# Side Chains at an Interface: A Minibinder Against a Pentapeptide Repeat-Containing Protein

The target is a pentapeptide repeat-containing protein from an unclassified Silviavirus, and its sequence may be one domain of the full protein.

Target sequence: MKTITKEELHKVLEEHKLWLDSNSEEGAKADLSYTILRNANLVDADLRSANLRGAKLSQASTQNIKGLKVYSIDNIGTFNGKVTYIPSLDRVYAGCWVGSLEAFLEKGLEMNEGNNSKLEEIRDAYCFFSKRK

Starting binder, the first parent: GEEDEEIDEFLEEAGENEEAFDEAENIYDQAYNIYQQQGPQAVQQALGNQQDFQFFDQLYQQQQQGELEEDQVFRRFLRFLLRRR

Everything below is computed, not measured: structures are predicted, and each verdict of better or worse comes from a model's view of the interface, not a laboratory assay, so whether any design really binds is unknown.

## 1. Positions 21 and 74

With isoleucine in place of Phe21 and leucine in place of Phe74, binding was predicted to go down, so the parent stayed. In the parent, Phe21 on the second helix lay against the target's Met1, Ile36 and Lys56, while Phe74 on the fifth helix covered the target's Ile36 and Arg38. The variant had no placement the model trusted, so its new contacts cannot be read. Both edits removed an aromatic ring, which may have cost contact area, but the pair cannot be separated.

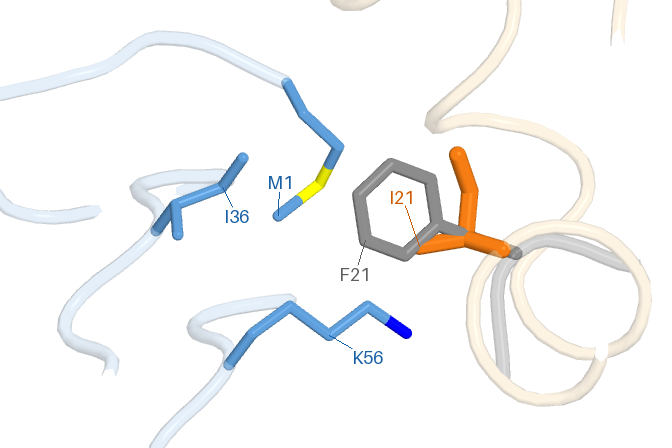
Isoleucine in place of the binder's Phe21, near the target's Met1, Ile36 and Lys56, with the old side chain gray, the new one orange and the target's residues blue. These views use one predicted model apiece and draw its polar contacts as dashes; the text counts only contacts that most of the models share.

## 2. Positions 8, 11, 25 and 74

This variant carried glutamate in place of Asp8, alanine in place of Leu11, threonine in place of Glu25 and methionine in place of Phe74. Per the model, the set probably lowered affinity for the target, and the parent was kept. Glu25, on the second helix, had formed a salt bridge with the target's Arg38, a hydrogen bond to its Ser58 and a contact with its Val98. Leu11 had held the target's Met1 through a backbone hydrogen bond, and Asp8 only grazed Met1 and Thr3. No reliable pose emerged. Threonine has no charge to offer Arg38, a likely part of the loss, though four edits moved together.

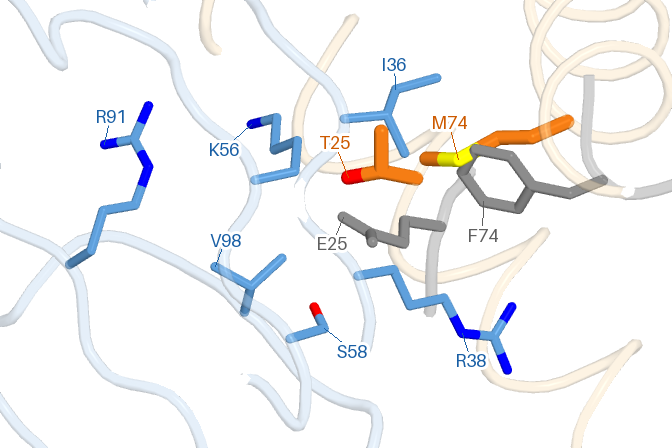
Threonine in place of the binder's Glu25 and methionine in place of Phe74, with the target's Ile36, Arg38, Lys56, Ser58, Arg91 and Val98.

## 3. Position 22

The single edit was leucine in place of Asp22, on the second helix. In the run, it appeared to compromise binding, and the parent did not change. Asp22 had formed salt bridges with the target's Lys56 and Arg91 and had touched its Val98 and Gly99. Leucine cannot pair with either positive charge, which may explain the drop, but the variant's pose was too uncertain to show what leucine did instead.

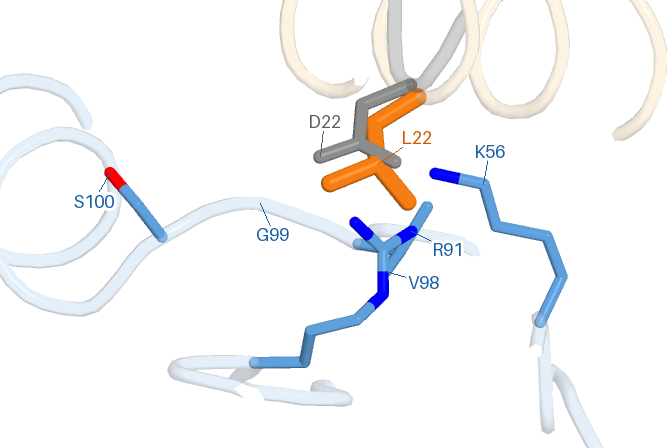
Leucine in place of the binder's Asp22, with the variant laid onto the earlier design's pose, near the target's Lys56, Arg91, Val98, Gly99 and Ser100.

## 4. Positions 15, 22, 29 and 72

Here the same leucine in place of Asp22 came with alanine in place of Gly15, asparagine in place of Asp29 and asparagine in place of Gln72. With all four applied, binding was predicted to go up by a large margin, and this variant became the parent. Leu22 now lay on the target's Arg91, Val98 and Gly99. Asn29 gave up the salt bridge Asp29 had made with the target's Arg38, but hydrogen-bonded to Arg38 and to the backbone of Cys96. Ala15 and Asn72 made only slight contacts, with Tyr34 and Thr3. Elsewhere, the binder's Glu18 gained a salt bridge with Arg91, which may have made up for the charge lost at position 22. Since leucine alone had fared worse, the gain belongs to the combination.

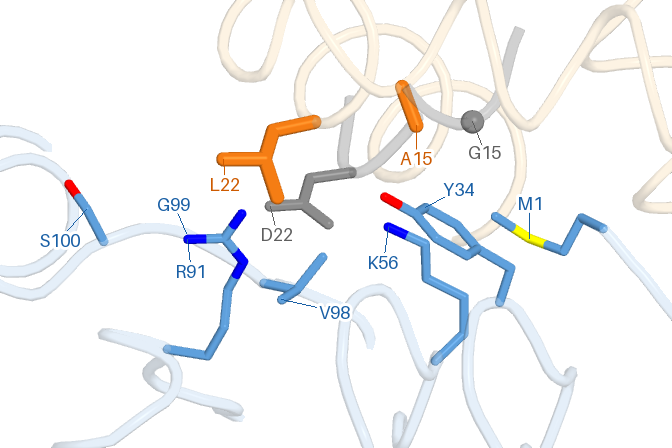
Leucine in place of the binder's Asp22 and alanine in place of Gly15, with the target's Met1, Tyr34, Lys56, Arg91, Val98, Gly99 and Ser100.

## 5. Positions 8 and 30

The edits were glutamate in place of Asp8 and leucine in place of Gln30. Per the model, they probably lowered affinity for the target, and the parent was retained. On the first helix, Glu8 kept the backbone hydrogen bond with the target's Met1 and the contact with Lys2, but no longer lay against Met1's side. Residue 30, on the second helix, grazed the target's Cys96 before and after. The binder's Glu25 also lost its packing on Lys56, while Ala15 and Glu16 gained contacts with Tyr34. These mixed shifts do not clearly explain the result.

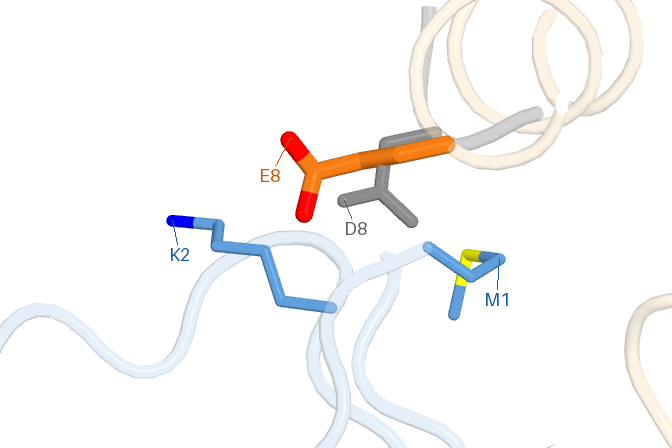
Glutamate in place of the binder's Asp8, near the target's Met1 and Lys2.

## 6. Positions 7, 8, 10 and 21

This variant had alanine in place of Ile7, glutamate in place of Asp8, leucine in place of Phe10 and tyrosine in place of Phe21. In the run, the group appeared to compromise binding severely, and the parent stood. Tyr21 still packed on the target's Met1 and Lys56, as Phe21 had. Glu8, however, lost all steady contact, including the backbone hydrogen bond with Met1, and Glu25 lost its salt bridge with Lys56. Phe10 had not touched the target in the first place. The loss of anchoring around Met1 and Lys56 fits the poor result, but no single edit can be blamed.

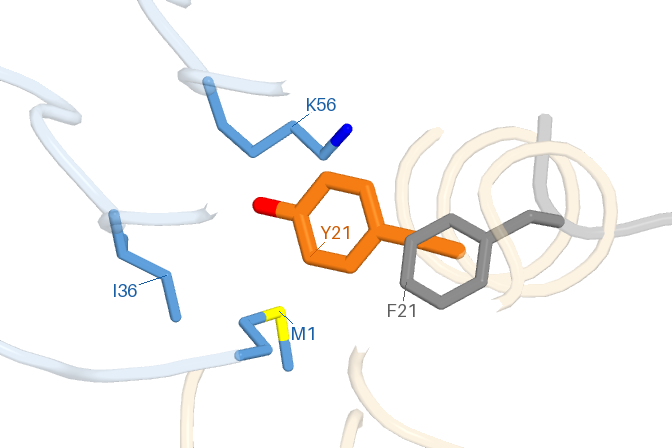
Tyrosine in place of the binder's Phe21, near the target's Met1, Ile36 and Lys56.

## 7. Position 26

With leucine in place of Asn26, on the second helix, binding was predicted to go down sharply, leaving the parent unchanged. Asn26 had rested on the target's Trp97 and Val98, and its side chain had hydrogen-bonded to the backbone of Val98. Leucine is similar in size but cannot form that hydrogen bond, a likely reason for the loss. The model gave no dependable pose for the variant.

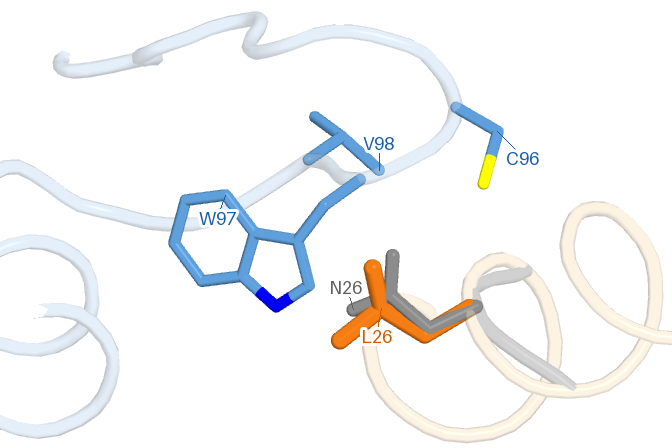
Leucine in place of the binder's Asn26, with the variant laid onto the earlier design's pose, near the target's Cys96, Trp97 and Val98.

## 8. Position 29

The edit was glutamine in place of Asn29. Per the model, it probably lowered affinity for the target by a wide margin, and the parent remained. Asn29 had hydrogen-bonded to the target's Arg38 and to the backbone of Cys96, while also packing on Cys96. Glutamine carries the same amide on a longer side chain, so the extra length may not fit here. The new contacts could not be read with any confidence.

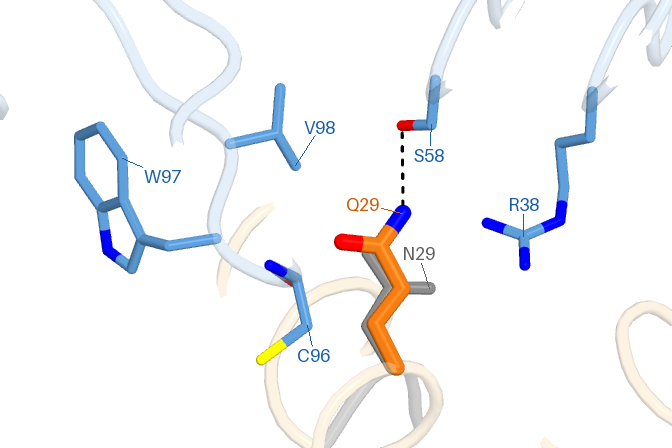
Glutamine in place of the binder's Asn29, near the target's Arg38, Ser58, Cys96, Trp97 and Val98.

## 9. Position 22 again

This time glutamine stood in place of Leu22. In the run, the edit appeared to compromise binding, and the parent held its place. Gln22 still touched the target's Val98 and Gly99 but lost Arg91, and the neighboring Glu18 lost its salt bridge with that same arginine. A polar side chain probably gains less than leucine does from lying against nonpolar Val98.

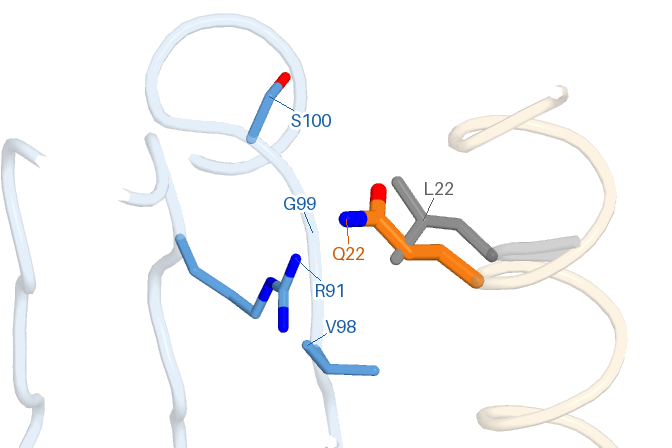
Glutamine in place of the binder's Leu22, near the target's Arg91, Val98, Gly99 and Ser100.

## 10. Position 11

With glycine in place of Leu11, on the first helix, binding was predicted to go down, so the parent was kept. Leu11 had packed on the target's Met1; Gly11 merely brushed Met1 and Tyr34. The backbone hydrogen bond between the binder's Asp8 and Met1 also vanished, although Glu25 regained its links to Arg38 and Ser58. Glycine has no side chain to cover Met1, which plausibly outweighed those gains.

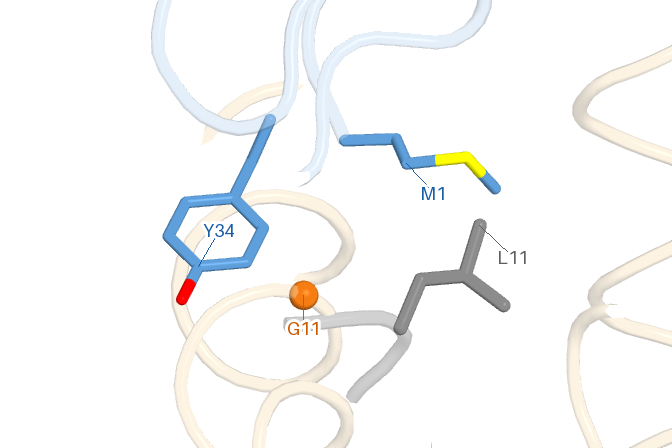
Glycine in place of the binder's Leu11, near the target's Met1 and Tyr34.

## 11. Positions 22 and 30

The variant combined glutamate in place of Leu22 with leucine in place of Gln30. Per the model, the pair probably lowered affinity for the target heavily, and the parent was unchanged. Glu22 gained a salt bridge with the target's Arg91 but lost contact with Val98, while Leu30 lost the faint touch on Cys96. A charge seems a poor exchange for nonpolar contact at position 22, though the second edit leaves some doubt.

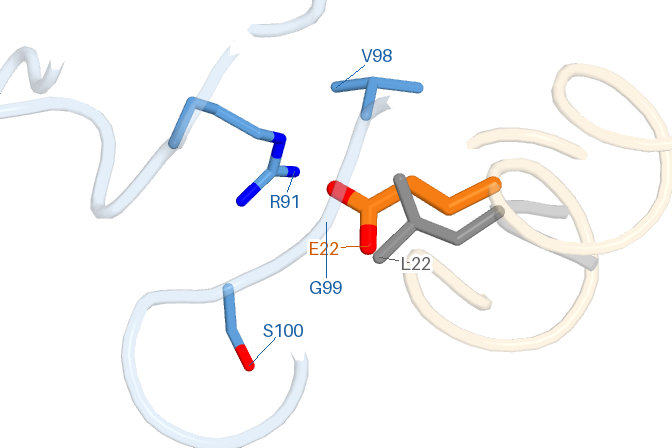
Glutamate in place of the binder's Leu22, near the target's Arg91, Val98, Gly99 and Ser100.

## 12. Positions 25 and 74

The edits were lysine in place of Glu25 and methionine in place of Phe74. In the run, they appeared to compromise binding badly, and the parent stayed put. Glu25 had formed a salt bridge with the target's Lys56 and packed on Val98; Phe74 had covered Ile36 and Arg38. Lysine would set like charges against each other at Lys56, a probable contributor. The pose was unreliable, and the edits were not tested apart.

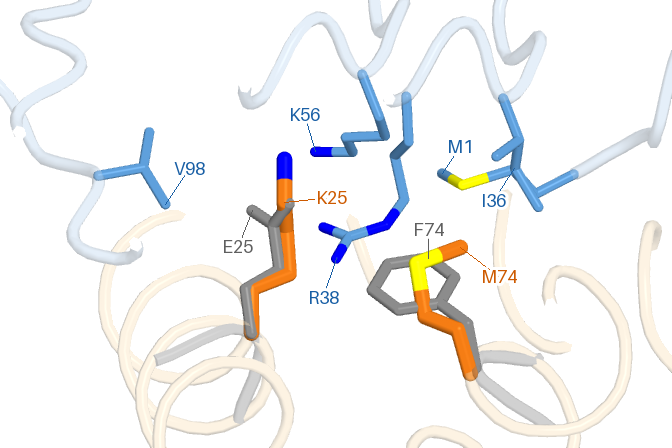
Lysine in place of the binder's Glu25 and methionine in place of Phe74, with the variant laid onto the earlier design's pose, near the target's Met1, Ile36, Arg38, Lys56 and Val98.

## 13. Positions 33 and 71

With serine in place of Asn33 and asparagine in place of Asp71, binding was predicted to go up, and this variant became the parent. Residue 33, on the second helix, had no steady contact with the target in either form. Residue 71, on the fifth helix, packed on the target's Thr3 and Ile36 both before and after. The contacts therefore do not explain the gain, nor do they show which edit mattered.

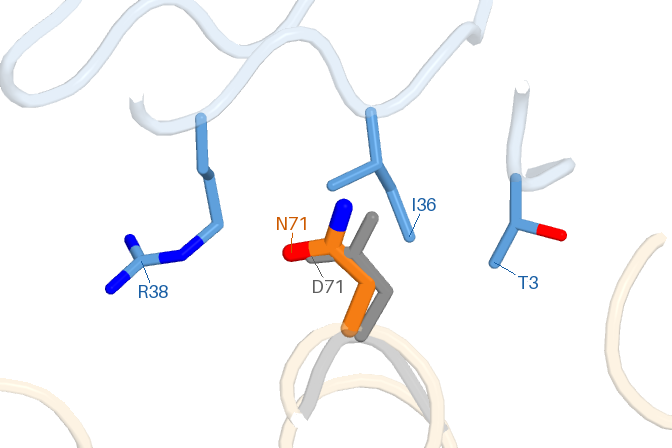
Asparagine in place of the binder's Asp71, near the target's Thr3, Ile36 and Arg38.

## 14. Positions 29 and 74

Here glutamate stood in place of Asn29 and glutamine in place of Phe74. Per the model, the pair probably lowered affinity for the target by a large amount, and the parent was not replaced. Asn29 had been hydrogen-bonded to the target's Arg38 and the backbone of Cys96, and Phe74 had lain on Ile36 and Arg38. Glutamine puts a polar group where a nonpolar ring had met Ile36, which may have hurt. With no trustworthy pose, the two effects stay tangled.

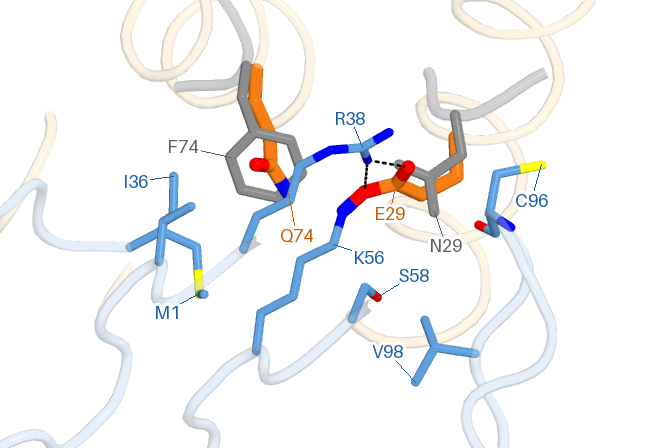
Glutamate in place of the binder's Asn29 and glutamine in place of Phe74, near the target's Met1, Ile36, Arg38, Lys56, Ser58, Cys96 and Val98.

## 15. Position 21 again

The single edit was methionine in place of Phe21. In the run, it appeared to boost binding, and the variant became the parent. Met21 packed on the target's Met1 and Lys56, just as Phe21 had. Around it, the binder's Ala15 settled on Tyr34 and Phe74 reached Lys56. Methionine is nonpolar and flexible, so it may have kept the contact while letting its neighbors sit closer.

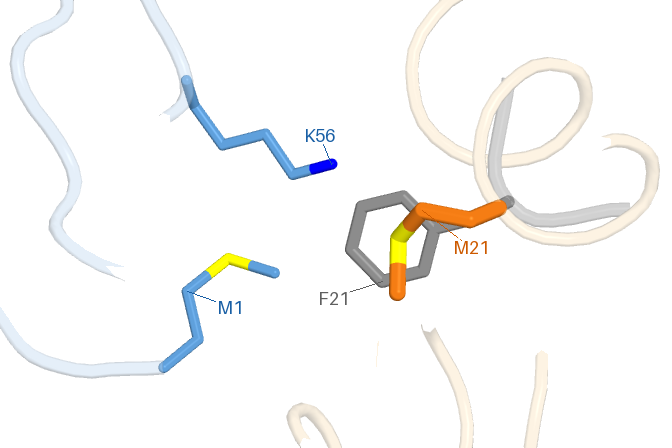
Methionine in place of the binder's Phe21, near the target's Met1 and Lys56.

## 16. Position 18

With alanine in place of Glu18, on the second helix, binding was predicted to go down, and the parent carried on. Glu18 had formed a salt bridge with the target's Arg91, which Ala18 only skimmed. The binder's Arg75 gained a hydrogen bond to the backbone of Met1, evidently not enough to compensate. The lost charge pairing is the likely cause.

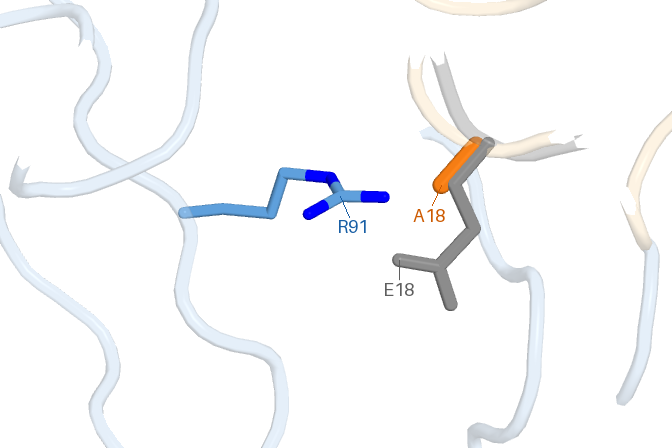
Alanine in place of the binder's Glu18, near the target's Arg91.

## 17. Positions 15, 25, 29 and 74

This variant placed valine at Ala15, lysine at Glu25, histidine at Asn29 and valine at Phe74. Per the model, the four edits probably lowered affinity for the target greatly, and the parent was kept. They replaced, in order, a contact with the target's Tyr34, the salt bridge with Lys56, the hydrogen bonds to Arg38 and Cys96, and the ring lying on Ile36, Arg38 and Lys56. Lysine facing Lys56 is again a plausible problem, but the pose was unclear and the shares cannot be divided.

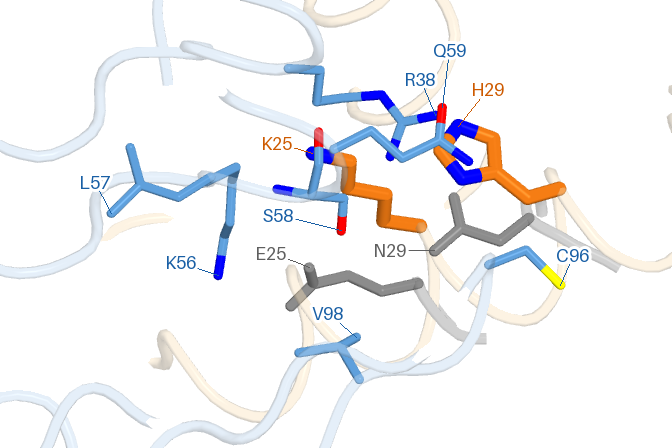
Histidine in place of the binder's Asn29 and lysine in place of Glu25, with the variant laid onto the earlier design's pose, near the target's Arg38, Lys56, Leu57, Ser58, Gln59, Cys96 and Val98.

## 18. Positions 9, 15, 22 and 71

The edits were aspartate in place of Glu9, asparagine in place of Ala15, phenylalanine in place of Leu22 and glutamate in place of Asn71. In the run, they appeared to compromise binding strongly, and the parent remained. Phe22 kept Leu22's contacts with the target's Arg91, Val98 and Gly99 and added Ser100, while Asn15 added a hydrogen bond to Lys56. Asp8 lost Lys2, and Arg75 lost Thr3. Those modest losses do not account for so large a drop.

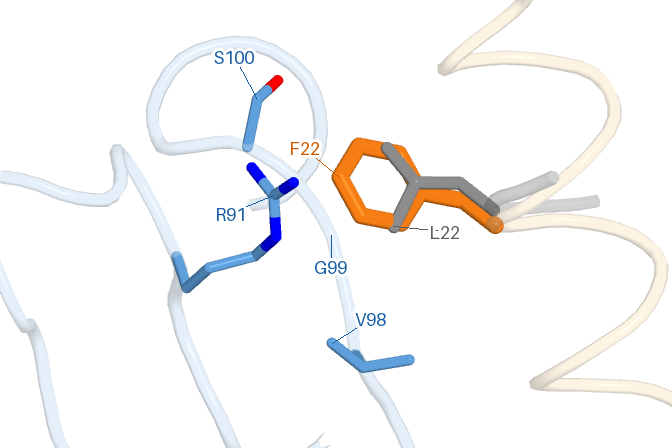
Phenylalanine in place of the binder's Leu22, near the target's Arg91, Val98, Gly99 and Ser100.

## 19. Position 26 again

With glutamine in place of Asn26, binding was predicted to go down steeply, and the parent stood. Gln26 kept the contact with the target's Trp97 and the hydrogen bond to the backbone of Val98, but no longer packed on Val98. Glu25 lost Val98 as well, and Glu18 lost its salt bridge with Arg91. The longer side chain may have disturbed this close fit.

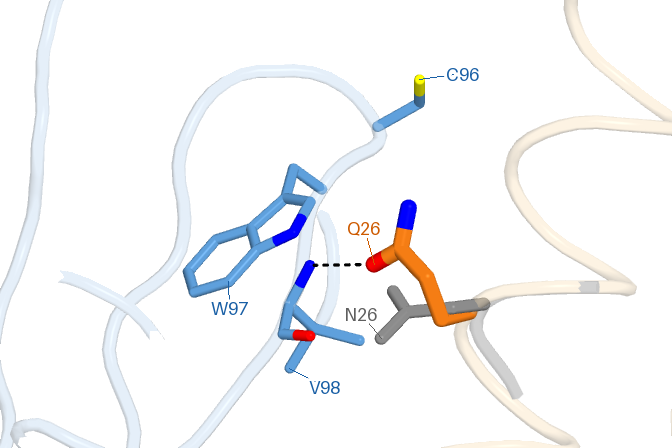
Glutamine in place of the binder's Asn26, near the target's Cys96, Trp97 and Val98.

## The final design

The best design was the parent left standing after the last variant, the one that gained methionine at position 21. It was predicted to be far better than the starting binder, with a confident interface.

Final binder: GEEDEEIDEFLEEAAENEEAMLEAENIYNQAYSIYQQQGPQAVQQALGNQQDFQFFDQLYQQQQQGELEENNVFRRFLRFLLRRR

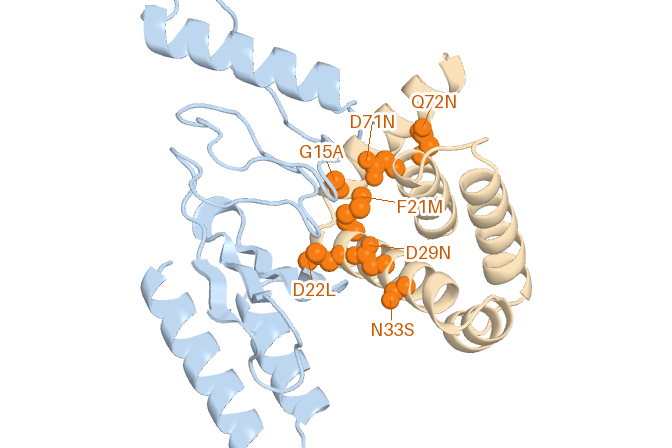
The whole final complex, with the target pale blue, the binder pale orange and the side chains that differ from the start shown as orange spheres.

## What this target wants from a binder

The predictions favor a second helix that carries most of the interface. Position 26 wants asparagine: leucine and glutamine, each tried alone, were both much worse. Position 29 also favors asparagine, and the longer glutamine failed alone; glutamate and histidine failed only in company. Position 22 suits leucine against the target's Val98, within the present background, since leucine alone did not help the starting design. Glutamine there was worse, and glutamate and phenylalanine fell in mixed sets.

Acidic residues suit the target's positive patches. Glu18 facing Arg91 is supported by a single edit. Glu25 facing Lys56 is supported less firmly, because its replacements always came with others, but lysine there is best avoided. At position 21, flexible, nonpolar methionine did best.

On the first helix, Leu11 is worth keeping to cover the target's Met1. Asp8 is a cautious choice, as glutamate appeared only in losing groups. On the fifth helix, Phe74 looks valuable over Ile36 and Arg38: leucine, methionine, glutamine and valine all coincided with losses, though never alone. Asparagine at position 71 came with a gain that the contacts leave unexplained.